The target was the DUF6894 domain-containing protein from Bradyrhizobium, possibly one domain of a longer chain.

Target sequence: MPKYFFDHHSNTSIEIDDDGIDLPDVDAARRLALEALGQSVLDGAPRSLMGRLAIEVRDPHGPILRASATVVLEEL

Starting nanobody, numbered sequentially along the chain: DVQLVESGGGLVQPGGSLRLSCAASESISGFFIMAWYRQGPGEQRELVAVISIGSLQYYADSVKGRFTISRDNAKNMVYLLMSNLRPEDTAVYYCNRDNKGPWGQGTQVTVSS

Predicted complex (target, then binder):
């Protein structure tokens, strides 16, 4: 069963995933990375967290993909 | 530690359906994933389905199109709806938070003609 690790990056912190998640394949890991990125945006909203957010996915051999977004709030 | 109790297993004929339930001892609303695993006779425990906090679903190839995972955060429940069951689906089924302990007792599913 493949295991994937989801590290959370922001301008203020890096949270390393030491535990990992069992997923059926890399396509599942890709989709879950995008969901984790969206959740990071939601979790940051109460703190007005801005700038670059990223999810770096690793397998036991190392990094395999990165999903990122930039949060910008503009006064008009 | 969260405690997980599986139920809903039984003896069913090929082509039949079952709905498994997983009751959690505490809120699951913050759990990034919940999963169902199964272990057949003499086999290692294998992943069956995953459901994310946003209710996206992921399935092992062997069960795609036949099984549906769902979660009800208000009731602290995770479900596995199994349809078009085959003898190969015979196993003890477990729910878990990301292959971490503790594991429950599981629920036996037996598919036999």
């Amino acid at each position: 069963m493949p295991k994937y690790f989801f590290d959370h990056h922001s301008n203020t912190s890096i949270e390393i995933d030491d535990d990992g998640i069992d997923l059926p394949d890399v396509d599942a890991a890709r989709r879950l990375a995008l969901e984790a990125l969206g959740q990071s945006v939601l979790d940051g909203a109460p703190r007005s967290l801005m700038g670059r957010l990223a999810i770096e996915v690793r397998d036991p051999h190392g990094p395999i993909l990165r999903a990122s977004a930039t949060v910008v709030l503009e006064e008009l | 530690d969260v405690q997980l109790v599986e139920s809903g297993g039984g003896l069913v004929q090929p082509g039949g359906s079952l709905r498994l339930s997983c009751a959690a001892s505490e809120s699951i609303s913050g759990f990034f994933i919940m999963a169902w695993y199964r272990q057949g006779p003499g086999e290692q425990r294998e992943l069956v389905a995953v459901i994310s906090i946003g209710s996206l679903q992921y399935y092992a190839d062997s069960v795609k199109g036949r099984f549906t995972i769902s979660r009800d955060n208000a009731k602290n429940m995770v479900y596995l709806l199994m349809s078009n069951l085959r003898p190969e689906d015979t196993a003890v089924y477990y729910c878990n938070r990301d292959n971490k302990g503790p594991w429950g007792q599981g629920t036996q599913v037996t598919v036999s003609s």

Every structure and every outcome described here was computed, not measured in a laboratory.

## Mutant 1: positions 52, 58, 59 and 98

The first mutant carried threonine in place of Ser52, arginine in place of Tyr58 and phenylalanine in place of Tyr59, all in CDR2, and glutamate in place of Asp98 in CDR3. It underperformed the starting nanobody in silico, so that nanobody remained the working design. There, Tyr58 packed against the target's Pro24, Ala28, Arg31 and Leu32 and hydrogen-bonded to the backbone of Leu32, Ser52 hydrogen-bonded to the target's Glu35, and Asp98 packed on its Ile21. None of the new side chains could be placed reliably. Arg58 may have been unwelcome because it brought a positive charge towards the target's Arg31.

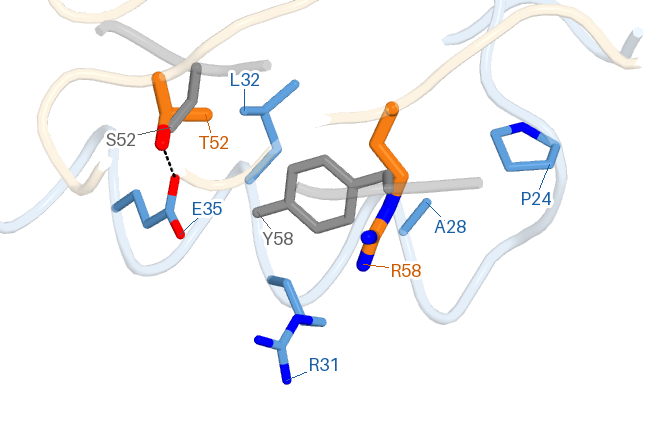
Arginine in place of Tyr58 and threonine in place of Ser52, with the old side chains in gray, the new ones in orange and target residues Pro24, Ala28, Arg31, Leu32 and Glu35 in blue. Here and below, any dashes link polar atoms that lie close in one sampled model; the text goes by what most predictions agree on, which may be fewer bonds.

## Mutant 2: positions 32, 50, 53 and 56

This mutant had valine in place of Phe32 in CDR1, with aspartate in place of Val50, threonine in place of Ile53 and methionine in place of Leu56 in CDR2. Its predicted affinity decreased, and the working design was kept. Phe32 had packed on the target's Ile21, Leu32 and Ala36, Val50 on Leu23 and Leu56 on Glu35, while Ile53 made only slight contact with Glu35 and Gln39. The model left all four replacements without a trustworthy position. A likely contributor is Asp50, which set a charge where valine had met the nonpolar Leu23.

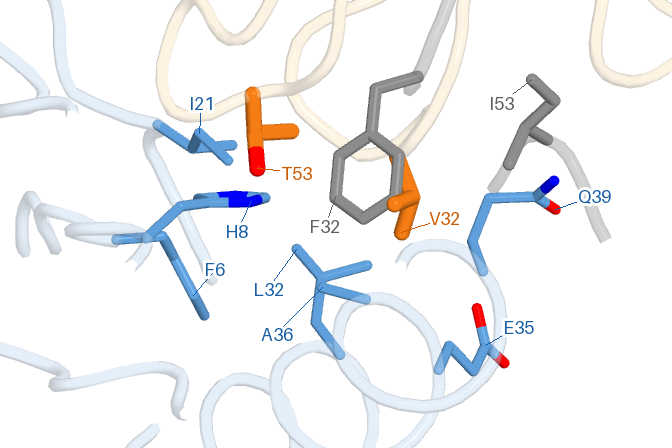
Valine in place of Phe32 and threonine in place of Ile53, near target residues Ile21, Leu32, Glu35, Ala36 and Gln39.

## Mutant 3: positions 28 and 98

Here leucine stood in place of Ile28 in CDR1 and glycine in place of Asp98 in CDR3. Predicted affinity was essentially unchanged, and the working design stayed as it was. Ile28 had no lasting contact with the target, whereas Asp98 packed on the target's Ile21. Neither new residue was positioned with confidence. Since glycine has no side chain to offer, the level result suggests that Asp98 had been contributing little.

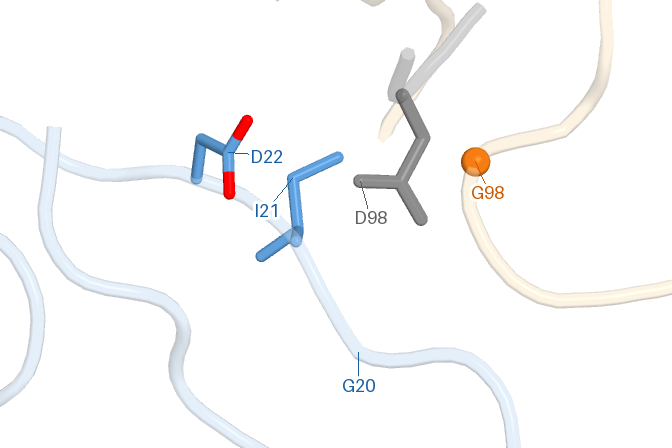
Glycine in place of Asp98, near target residues Gly20, Ile21 and Asp22.

## Mutant 4: positions 52, 54, 55 and 98

Three CDR2 mutations, threonine in place of Ser52, tyrosine in place of Gly54 and arginine in place of Ser55, were joined by leucine in place of Asp98 in CDR3. The modelled interface deteriorated, and none of the four was carried forward. In the working design, the side chain of Ser52 and the backbone of Gly54 both hydrogen-bonded to the target's Glu35, which Ser55 only grazed. The mutant's own contacts were too uncertain to read. Tyrosine is far bulkier than glycine, and may have disturbed the close approach at position 54.

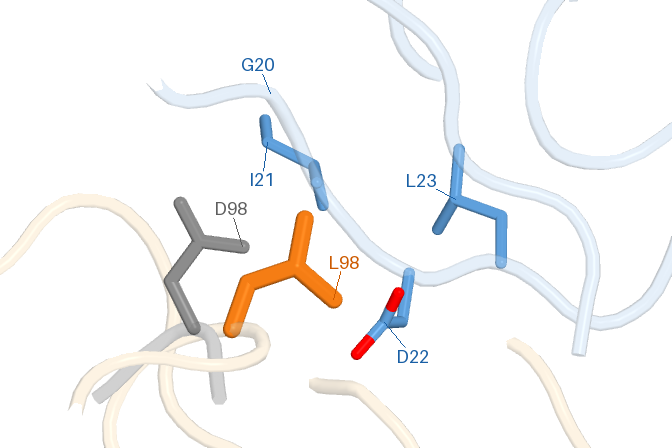
Leucine in place of Asp98, laid onto the earlier design's pose, near target residues Gly20, Ile21, Asp22 and Leu23.

## Mutant 5: positions 50 and 98

Arginine replaced Val50 in CDR2, and tryptophan replaced Asp98 in CDR3. The pair underperformed the working design in silico, and both mutations were dropped. Val50 had packed on the target's Leu23 and Asp98 on its Ile21; the poses of Arg50 and Trp98 were unclear. Arg50, like Asp50 before it, would bring a charge to a nonpolar contact, which probably counted against it, though the result cannot be divided between the two changes.

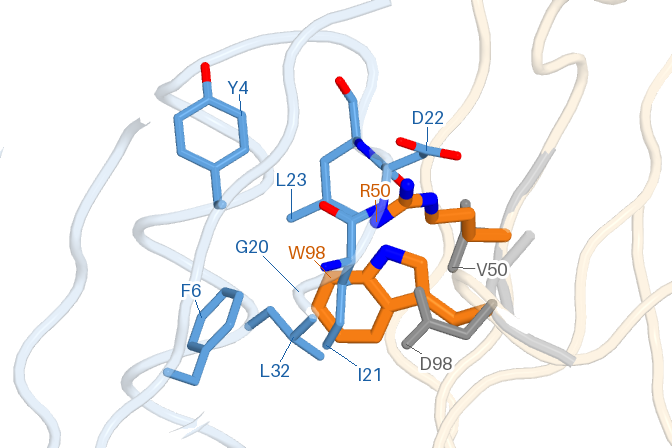
Tryptophan in place of Asp98 and arginine in place of Val50, laid onto the earlier design's pose, near target residues Gly20, Ile21, Asp22, Leu23 and Leu32.

## Mutant 6: positions 54, 58, 98 and 99

Lysine in place of Gly54 and leucine in place of Tyr58 altered CDR2, while tryptophan in place of Asp98 and glutamate in place of Asn99 altered CDR3. Predicted affinity decreased, leaving the working design in place. Asn99 had both packed on and hydrogen-bonded to the target's Asp22, and Tyr58 had supplied its packing and its hydrogen bond to the backbone of Leu32. No replacement settled into a dependable pose. Glu99 perhaps did harm by setting a negative charge near the negative Asp22.

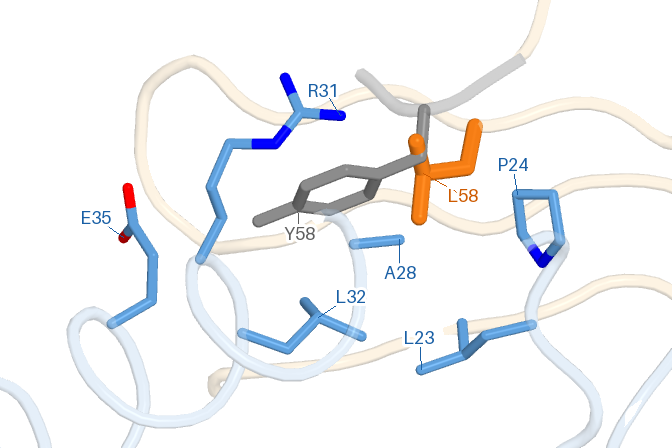
Leucine in place of Tyr58, near target residues Leu23, Pro24, Ala28, Arg31, Leu32 and Glu35.

## Mutant 7: positions 33, 52, 58 and 98

The mutations were proline in place of Ile33 in CDR1, isoleucine in place of Ser52 and phenylalanine in place of Tyr58 in CDR2, and asparagine in place of Asp98 in CDR3. Together they made the modelled interface worse, and the working design was retained. Ile33 had packed on the target's Ile21 and Leu32, and Ser52 had hydrogen-bonded to Glu35. The new arrangement was not resolved with confidence. One plausible loss is that last bond, because isoleucine's side chain cannot form hydrogen bonds. The effect of Phe58 cannot be judged from this combination.

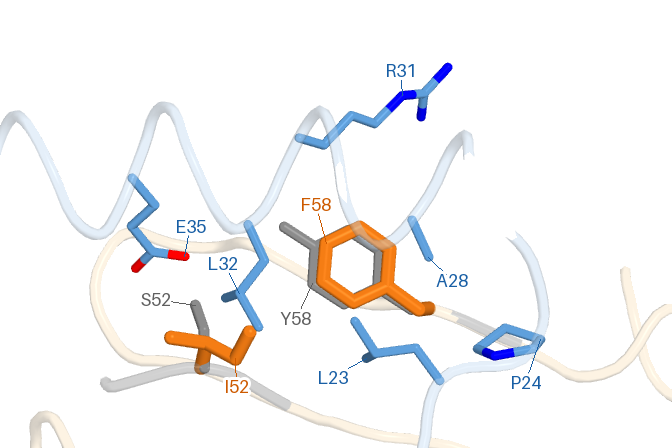
Phenylalanine in place of Tyr58 and isoleucine in place of Ser52, laid onto the earlier design's pose, near target residues Leu23, Pro24, Ala28, Arg31, Leu32 and Glu35.

## Mutant 8: positions 32, 33, 52 and 59

Tyrosine in place of Phe32 and leucine in place of Ile33 changed CDR1; lysine in place of Ser52 and arginine in place of Tyr59 changed CDR2. This mutant, too, fell behind the working design in silico, and nothing was carried forward. Phe32 and Ile33 had both packed on the target's Ile21 and Leu32, and Tyr59 had made only marginal contact with Pro24. All four new side chains were left in doubt. Lys52 had a charge opposite to that of the target's Glu35, yet the mutant still lost ground, and the contacts do not show why.

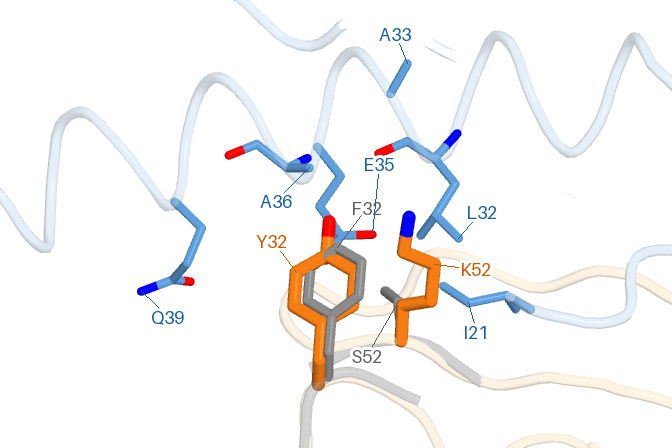
Tyrosine in place of Phe32 and lysine in place of Ser52, laid onto the earlier design's pose, near target residues Ile21, Leu32, Glu35, Ala36 and Gln39.

## Mutant 9: positions 33 and 100

Valine was placed in place of Ile33 in CDR1, and arginine in place of Lys100 in CDR3. Predicted affinity increased, and this mutant became the working design, with both mutations carried forward. Val33 still packed on the target's Ile21 but no longer on Leu32. Arg100 repeated what Lys100 had done, packing on the target's Asp19 and forming a salt bridge with it. The contact changes therefore do not explain the gain, nor do they say which mutation produced it.

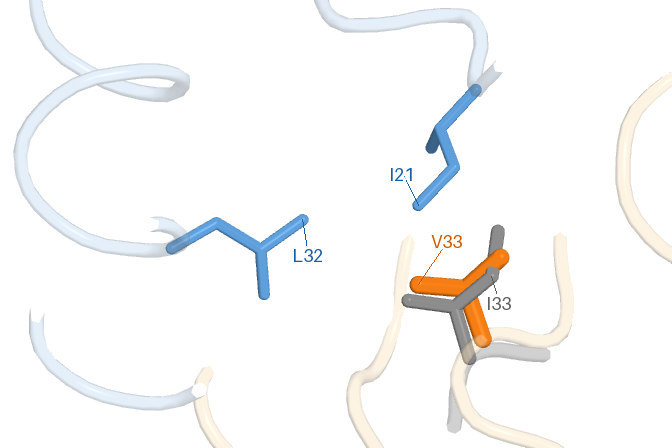
Valine in place of Ile33, near target residues Ile21 and Leu32.

## Mutant 10: positions 52, 58, 98 and 100

To the new working design were added proline in place of Ser52 and histidine in place of Tyr58 in CDR2, and valine in place of Asp98 and glycine in place of Arg100 in CDR3. Predicted affinity fell by a large margin, and all four were discarded. Before the change, Tyr58 packed on the target's Pro24, Ala28 and Arg31, Asp98 lightly touched Lys3, Gly20 and Ile21, and Arg100 held its salt bridge to Asp19. The replacements had no reliable placement. Glycine has no charge with which to answer Asp19, a probable part of the loss.

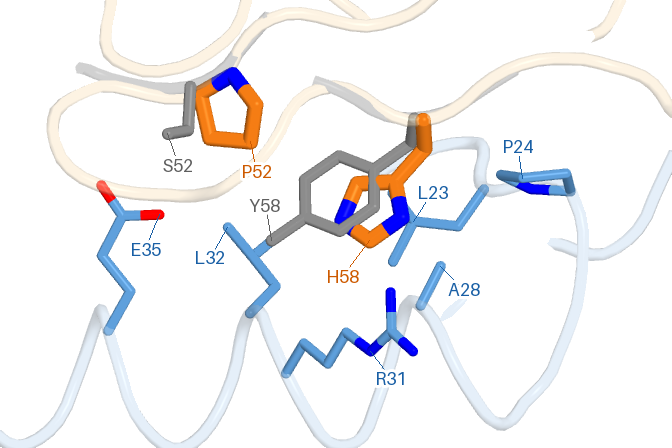
Histidine in place of Tyr58 and proline in place of Ser52, laid onto the earlier design's pose, near target residues Leu23, Pro24, Ala28, Arg31, Leu32 and Glu35.

## Mutant 11: positions 53 and 100

Leucine took the place of Ile53 in CDR2, and lysine the place of Arg100 in CDR3. The mutant underperformed in silico, so Ile53 and Arg100 stayed. Leu53 packed on the target's Gln39, where Ile53 had only brushed Glu35 and Gln39. Lys100, by contrast, kept just a faint contact with the target's Asp19, and the salt bridge disappeared. Losing that pairing of opposite charges may have outweighed the small gain at position 53.

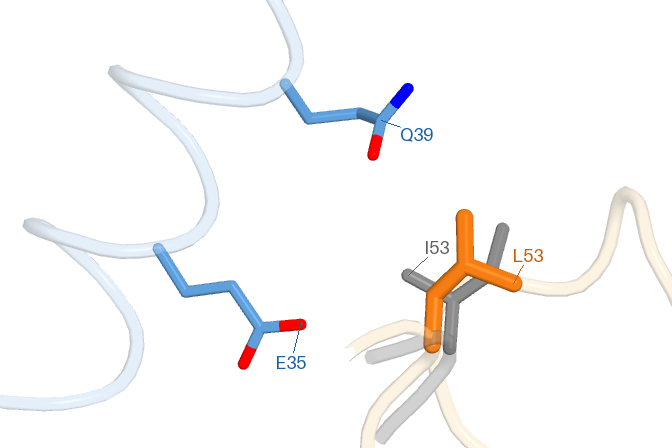
Leucine in place of Ile53, near target residues Glu35 and Gln39.

## Mutant 12: positions 50 and 100

This mutant combined leucine in place of Val50 in CDR2 with tyrosine in place of Arg100 in CDR3. The modelled interface deteriorated severely, and the working design was unchanged. Val50 had packed on the target's Leu23, and Arg100 had paired with Asp19; the model was unsure of both successors. Tyrosine lacks arginine's positive charge, which may account for part of the drop, although the larger Leu50 was never tested alone.

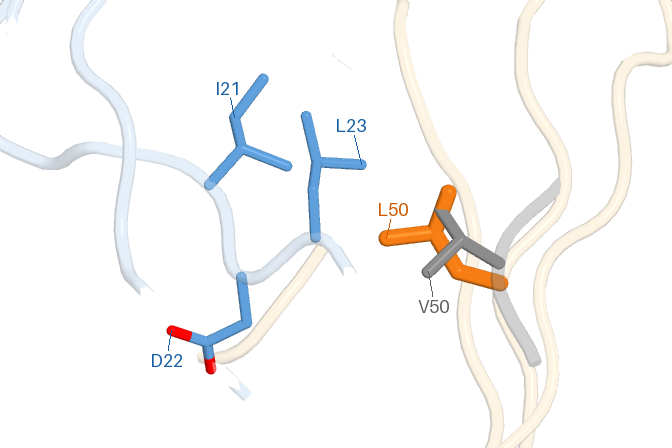
Leucine in place of Val50, near target residues Ile21, Asp22 and Leu23.

## Mutant 13: positions 28 and 100

Leucine in place of Ile28 in CDR1 accompanied lysine in place of Arg100 in CDR3. Predicted affinity decreased, and neither mutation was kept. Leu28, like Ile28, had no steady contact with the target. Lys100 this time preserved both the packing on the target's Asp19 and the salt bridge. The one recorded loss lay elsewhere, where the binder's framework residue Leu47 stopped packing on the target's Pro24. How the mutations led to that is not evident from the contacts.

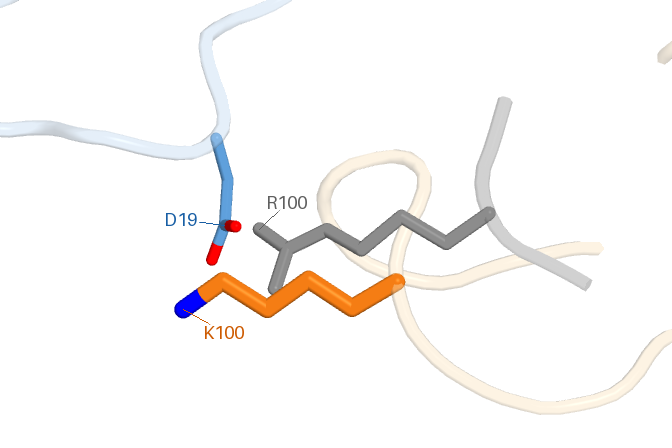
Lysine in place of Arg100, near target residue Asp19.

## Mutant 14: positions 33 and 100

Aspartate replaced Val33 in CDR1, and histidine replaced Arg100 in CDR3. In silico, the mutant was far inferior to the working design, which was kept. Val33 had packed on the target's Ile21, and Arg100 had formed its salt bridge with Asp19. Neither substitute was given a convincing pose. A charged Asp33 is poorly suited to nonpolar Ile21, which may be one source of the decline.

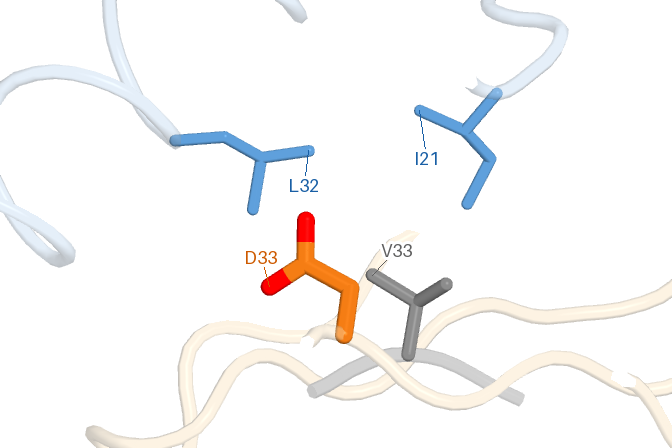
Aspartate in place of Val33, near target residues Ile21 and Leu32.

## Mutant 15: positions 52, 54, 59 and 99

CDR2 received tyrosine in place of Ser52, serine in place of Gly54 and tryptophan in place of Tyr59, and CDR3 received tyrosine in place of Asn99. Predicted affinity dropped sharply, and the working design stood. Ser52 and the backbone of Gly54 had hydrogen-bonded to the target's Glu35, and Asn99 to its Asp22. The new contacts could not be established. Three of the substitutions brought in large aromatic rings, two of them for much smaller residues, and crowding is a reasonable suspicion.

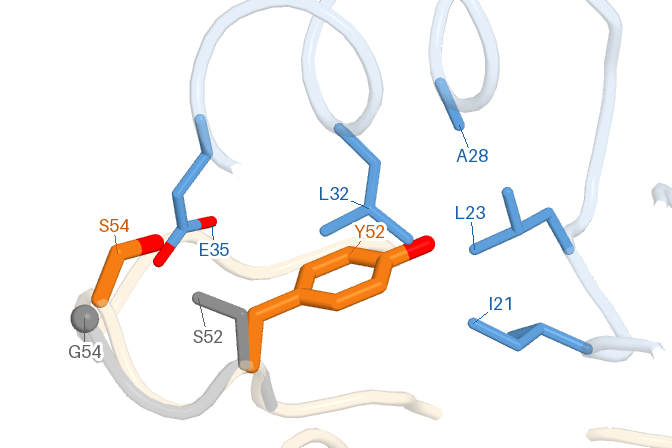
Tyrosine in place of Ser52 and serine in place of Gly54, laid onto the earlier design's pose, near target residues Ile21, Leu23, Ala28, Leu32 and Glu35.

## Mutant 16: positions 33, 55, 59 and 98

Leucine in place of Val33 in CDR1 was combined with threonine in place of Ser55 and histidine in place of Tyr59 in CDR2, and glutamate in place of Asp98 in CDR3. The result was a much poorer modelled interface, and no mutation was carried forward. Only Val33 had a firm contact to lose, its packing on the target's Ile21; the other three had touched the target lightly. With the new poses uncertain, the contacts do not account for so large a fall.

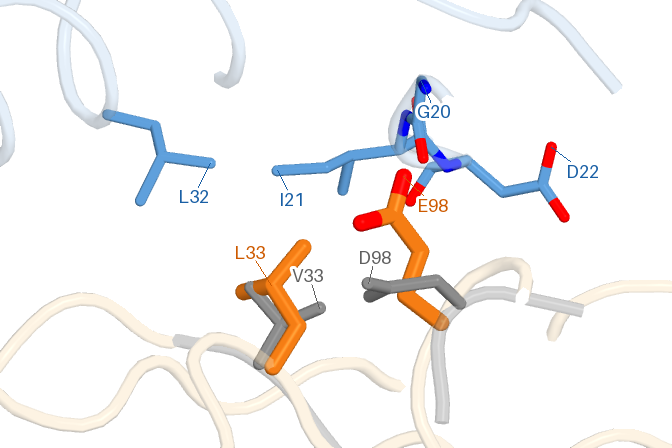
Leucine in place of Val33 and glutamate in place of Asp98, laid onto the earlier design's pose, near target residues Gly20, Ile21, Asp22 and Leu32.

## Mutant 17: positions 58 and 98

Phenylalanine stood in place of Tyr58 in CDR2, and serine in place of Asp98 in CDR3. Predicted affinity increased greatly, and the mutant became the working design with both changes carried forward. Phe58 kept the packing on the target's Pro24, Ala28 and Arg31 and added Leu23 and Leu32. Ser98 packed on Ile21, and its side chain hydrogen-bonded to the backbone of Asp22. Arg100 also gained a hydrogen bond to the backbone of the target's Gly20. Phenylalanine's wholly nonpolar ring probably suits the two leucines, but the shares of the two mutations remain unseparated.

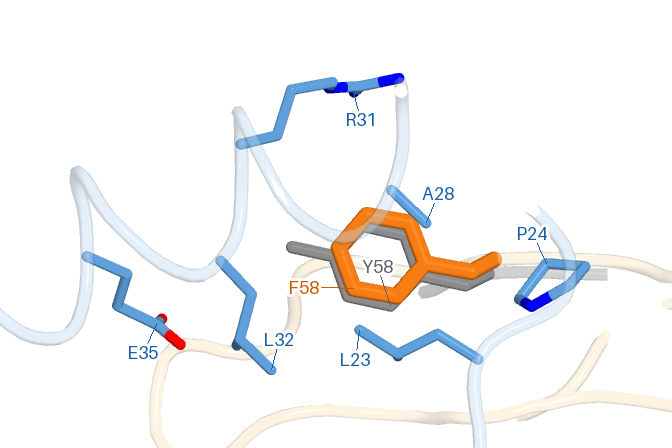
Phenylalanine in place of Tyr58, near target residues Leu23, Pro24, Ala28, Arg31, Leu32 and Glu35.

## Mutant 18: positions 53, 54, 56 and 101

Leucine in place of Ile53, alanine in place of Gly54 and asparagine in place of Leu56 were made in CDR2, with aspartate in place of Gly101 in CDR3. The mutant outperformed the working design in silico and replaced it, all four mutations included. Ala54 kept the backbone hydrogen bond to the target's Glu35 and also packed on it. Asn56 exchanged Leu56's packing on Arg31 and Glu35 for a hydrogen bond to Glu35, a polar partner that plausibly suits a charged residue better. Leu53 scarcely met the target, and Asp101 did not meet it steadily. Elsewhere, Arg100 gained a salt bridge with Asp19 but lost its bond to Gly20, and Phe58 lost Leu23.

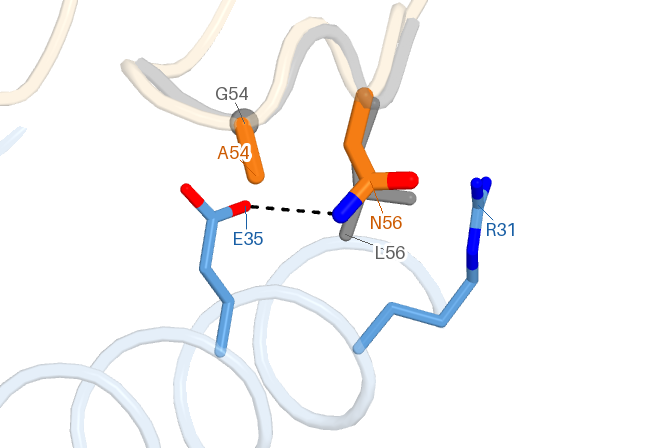
Asparagine in place of Leu56 and alanine in place of Gly54, near target residues Arg31 and Glu35.

## Mutant 19: positions 33 and 52

Asparagine replaced Val33 in CDR1, and isoleucine replaced Ser52 in CDR2. Predicted affinity decreased drastically, and the working design was left as it stood. Val33 had been packing on the target's Ile21 and Leu32, and Ser52 had been hydrogen-bonding to Glu35. The model could not fix either new side chain. The two mutations may have mismatched both sites, with a polar group facing nonpolar residues and a nonpolar one facing a charge.

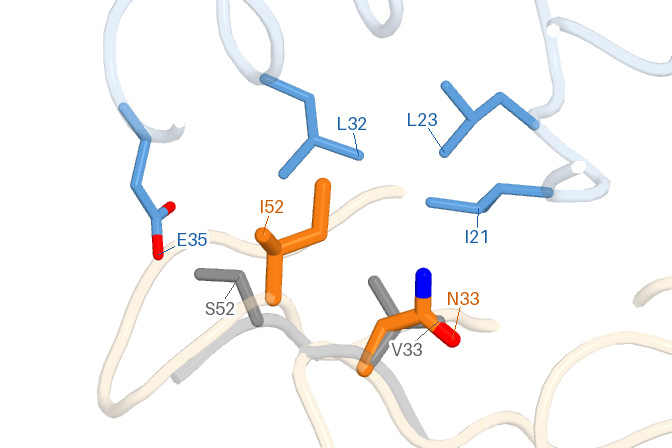
Asparagine in place of Val33 and isoleucine in place of Ser52, laid onto the earlier design's pose, near target residues Ile21, Leu23, Leu32 and Glu35.

## The final design

The best design overall was mutant 18, whose predicted affinity was far higher than that of the starting nanobody. It differed from the start by Val33, Leu53, Ala54, Asn56, Phe58, Ser98, Arg100 and Asp101.

Final sequence: DVQLVESGGGLVQPGGSLRLSCAASESISGFFVMAWYRQGPGEQRELVAVISLASNQFYADSVKGRFTISRDNAKNMVYLLMSNLRPEDTAVYYCNRSNRDPWGQGTQVTVSS

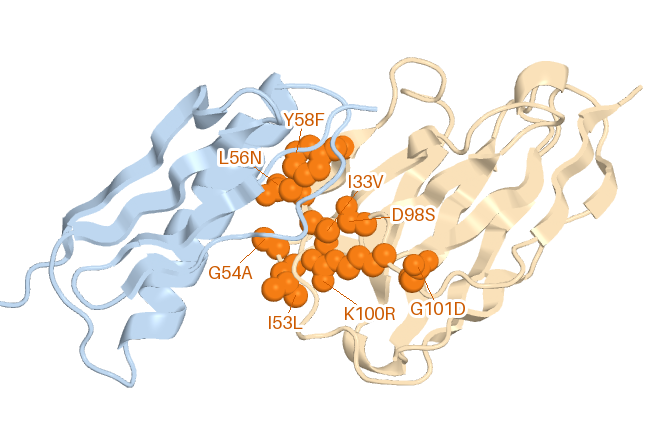
The whole final complex, with the target in pale blue, the binder in pale orange and the side chains that differ from the start as orange spheres.

## What this target wants from a binder

The predictions favor a nonpolar centre with polar and charged contacts around it. At the centre, binder residues Phe32 and Val33 meet the target's Ile21 and Leu32, and Val50 meets Leu23. Every replacement tried for Phe32 or Val50 sat in a losing mutant, including nonpolar ones, so nonpolar character alone may not be enough. Position 33 seems to want a compact nonpolar side chain: valine arrived with a gain, while leucine, proline, aspartate and asparagine appeared only in losing combinations.

Position 58 favors a flat, nonpolar ring against Pro24, Ala28, Arg31 and Leu32. Phenylalanine came with the largest gain, though it had also been part of an earlier losing mutant; arginine, leucine and histidine never accompanied an improvement.

Around Glu35, the predictions favor small or polar residues. Ser52 is best left alone, since threonine, isoleucine, lysine, proline and tyrosine all came with losses. Alanine at 54 and asparagine at 56 came with a gain, but in the same mutant, so their separate worth is unknown.

Position 100 calls for a positive charge facing Asp19. Arginine is favored over lysine, and glycine, tyrosine and histidine each came with a large loss. Nearby, serine at 98 is the only replacement there that accompanied a gain, while Asn99, beside Asp22, is better not exchanged for glutamate or tyrosine.

The framework residues Tyr37 and Leu47 also contribute, meeting the target around Met1 and Asp22, with Leu47 reaching Leu23 and Pro24; neither was varied. Asp61 still lies near the target's Asp25, a pairing of like charges that was never tested. Above all, the predictions advise against charges facing Ile21 or Leu23, added negative charge beside Asp22, and loss of the positive charge opposite Asp19. Most mutations were tried in company, so these preferences are better supported as a pattern than as verdicts on single residues.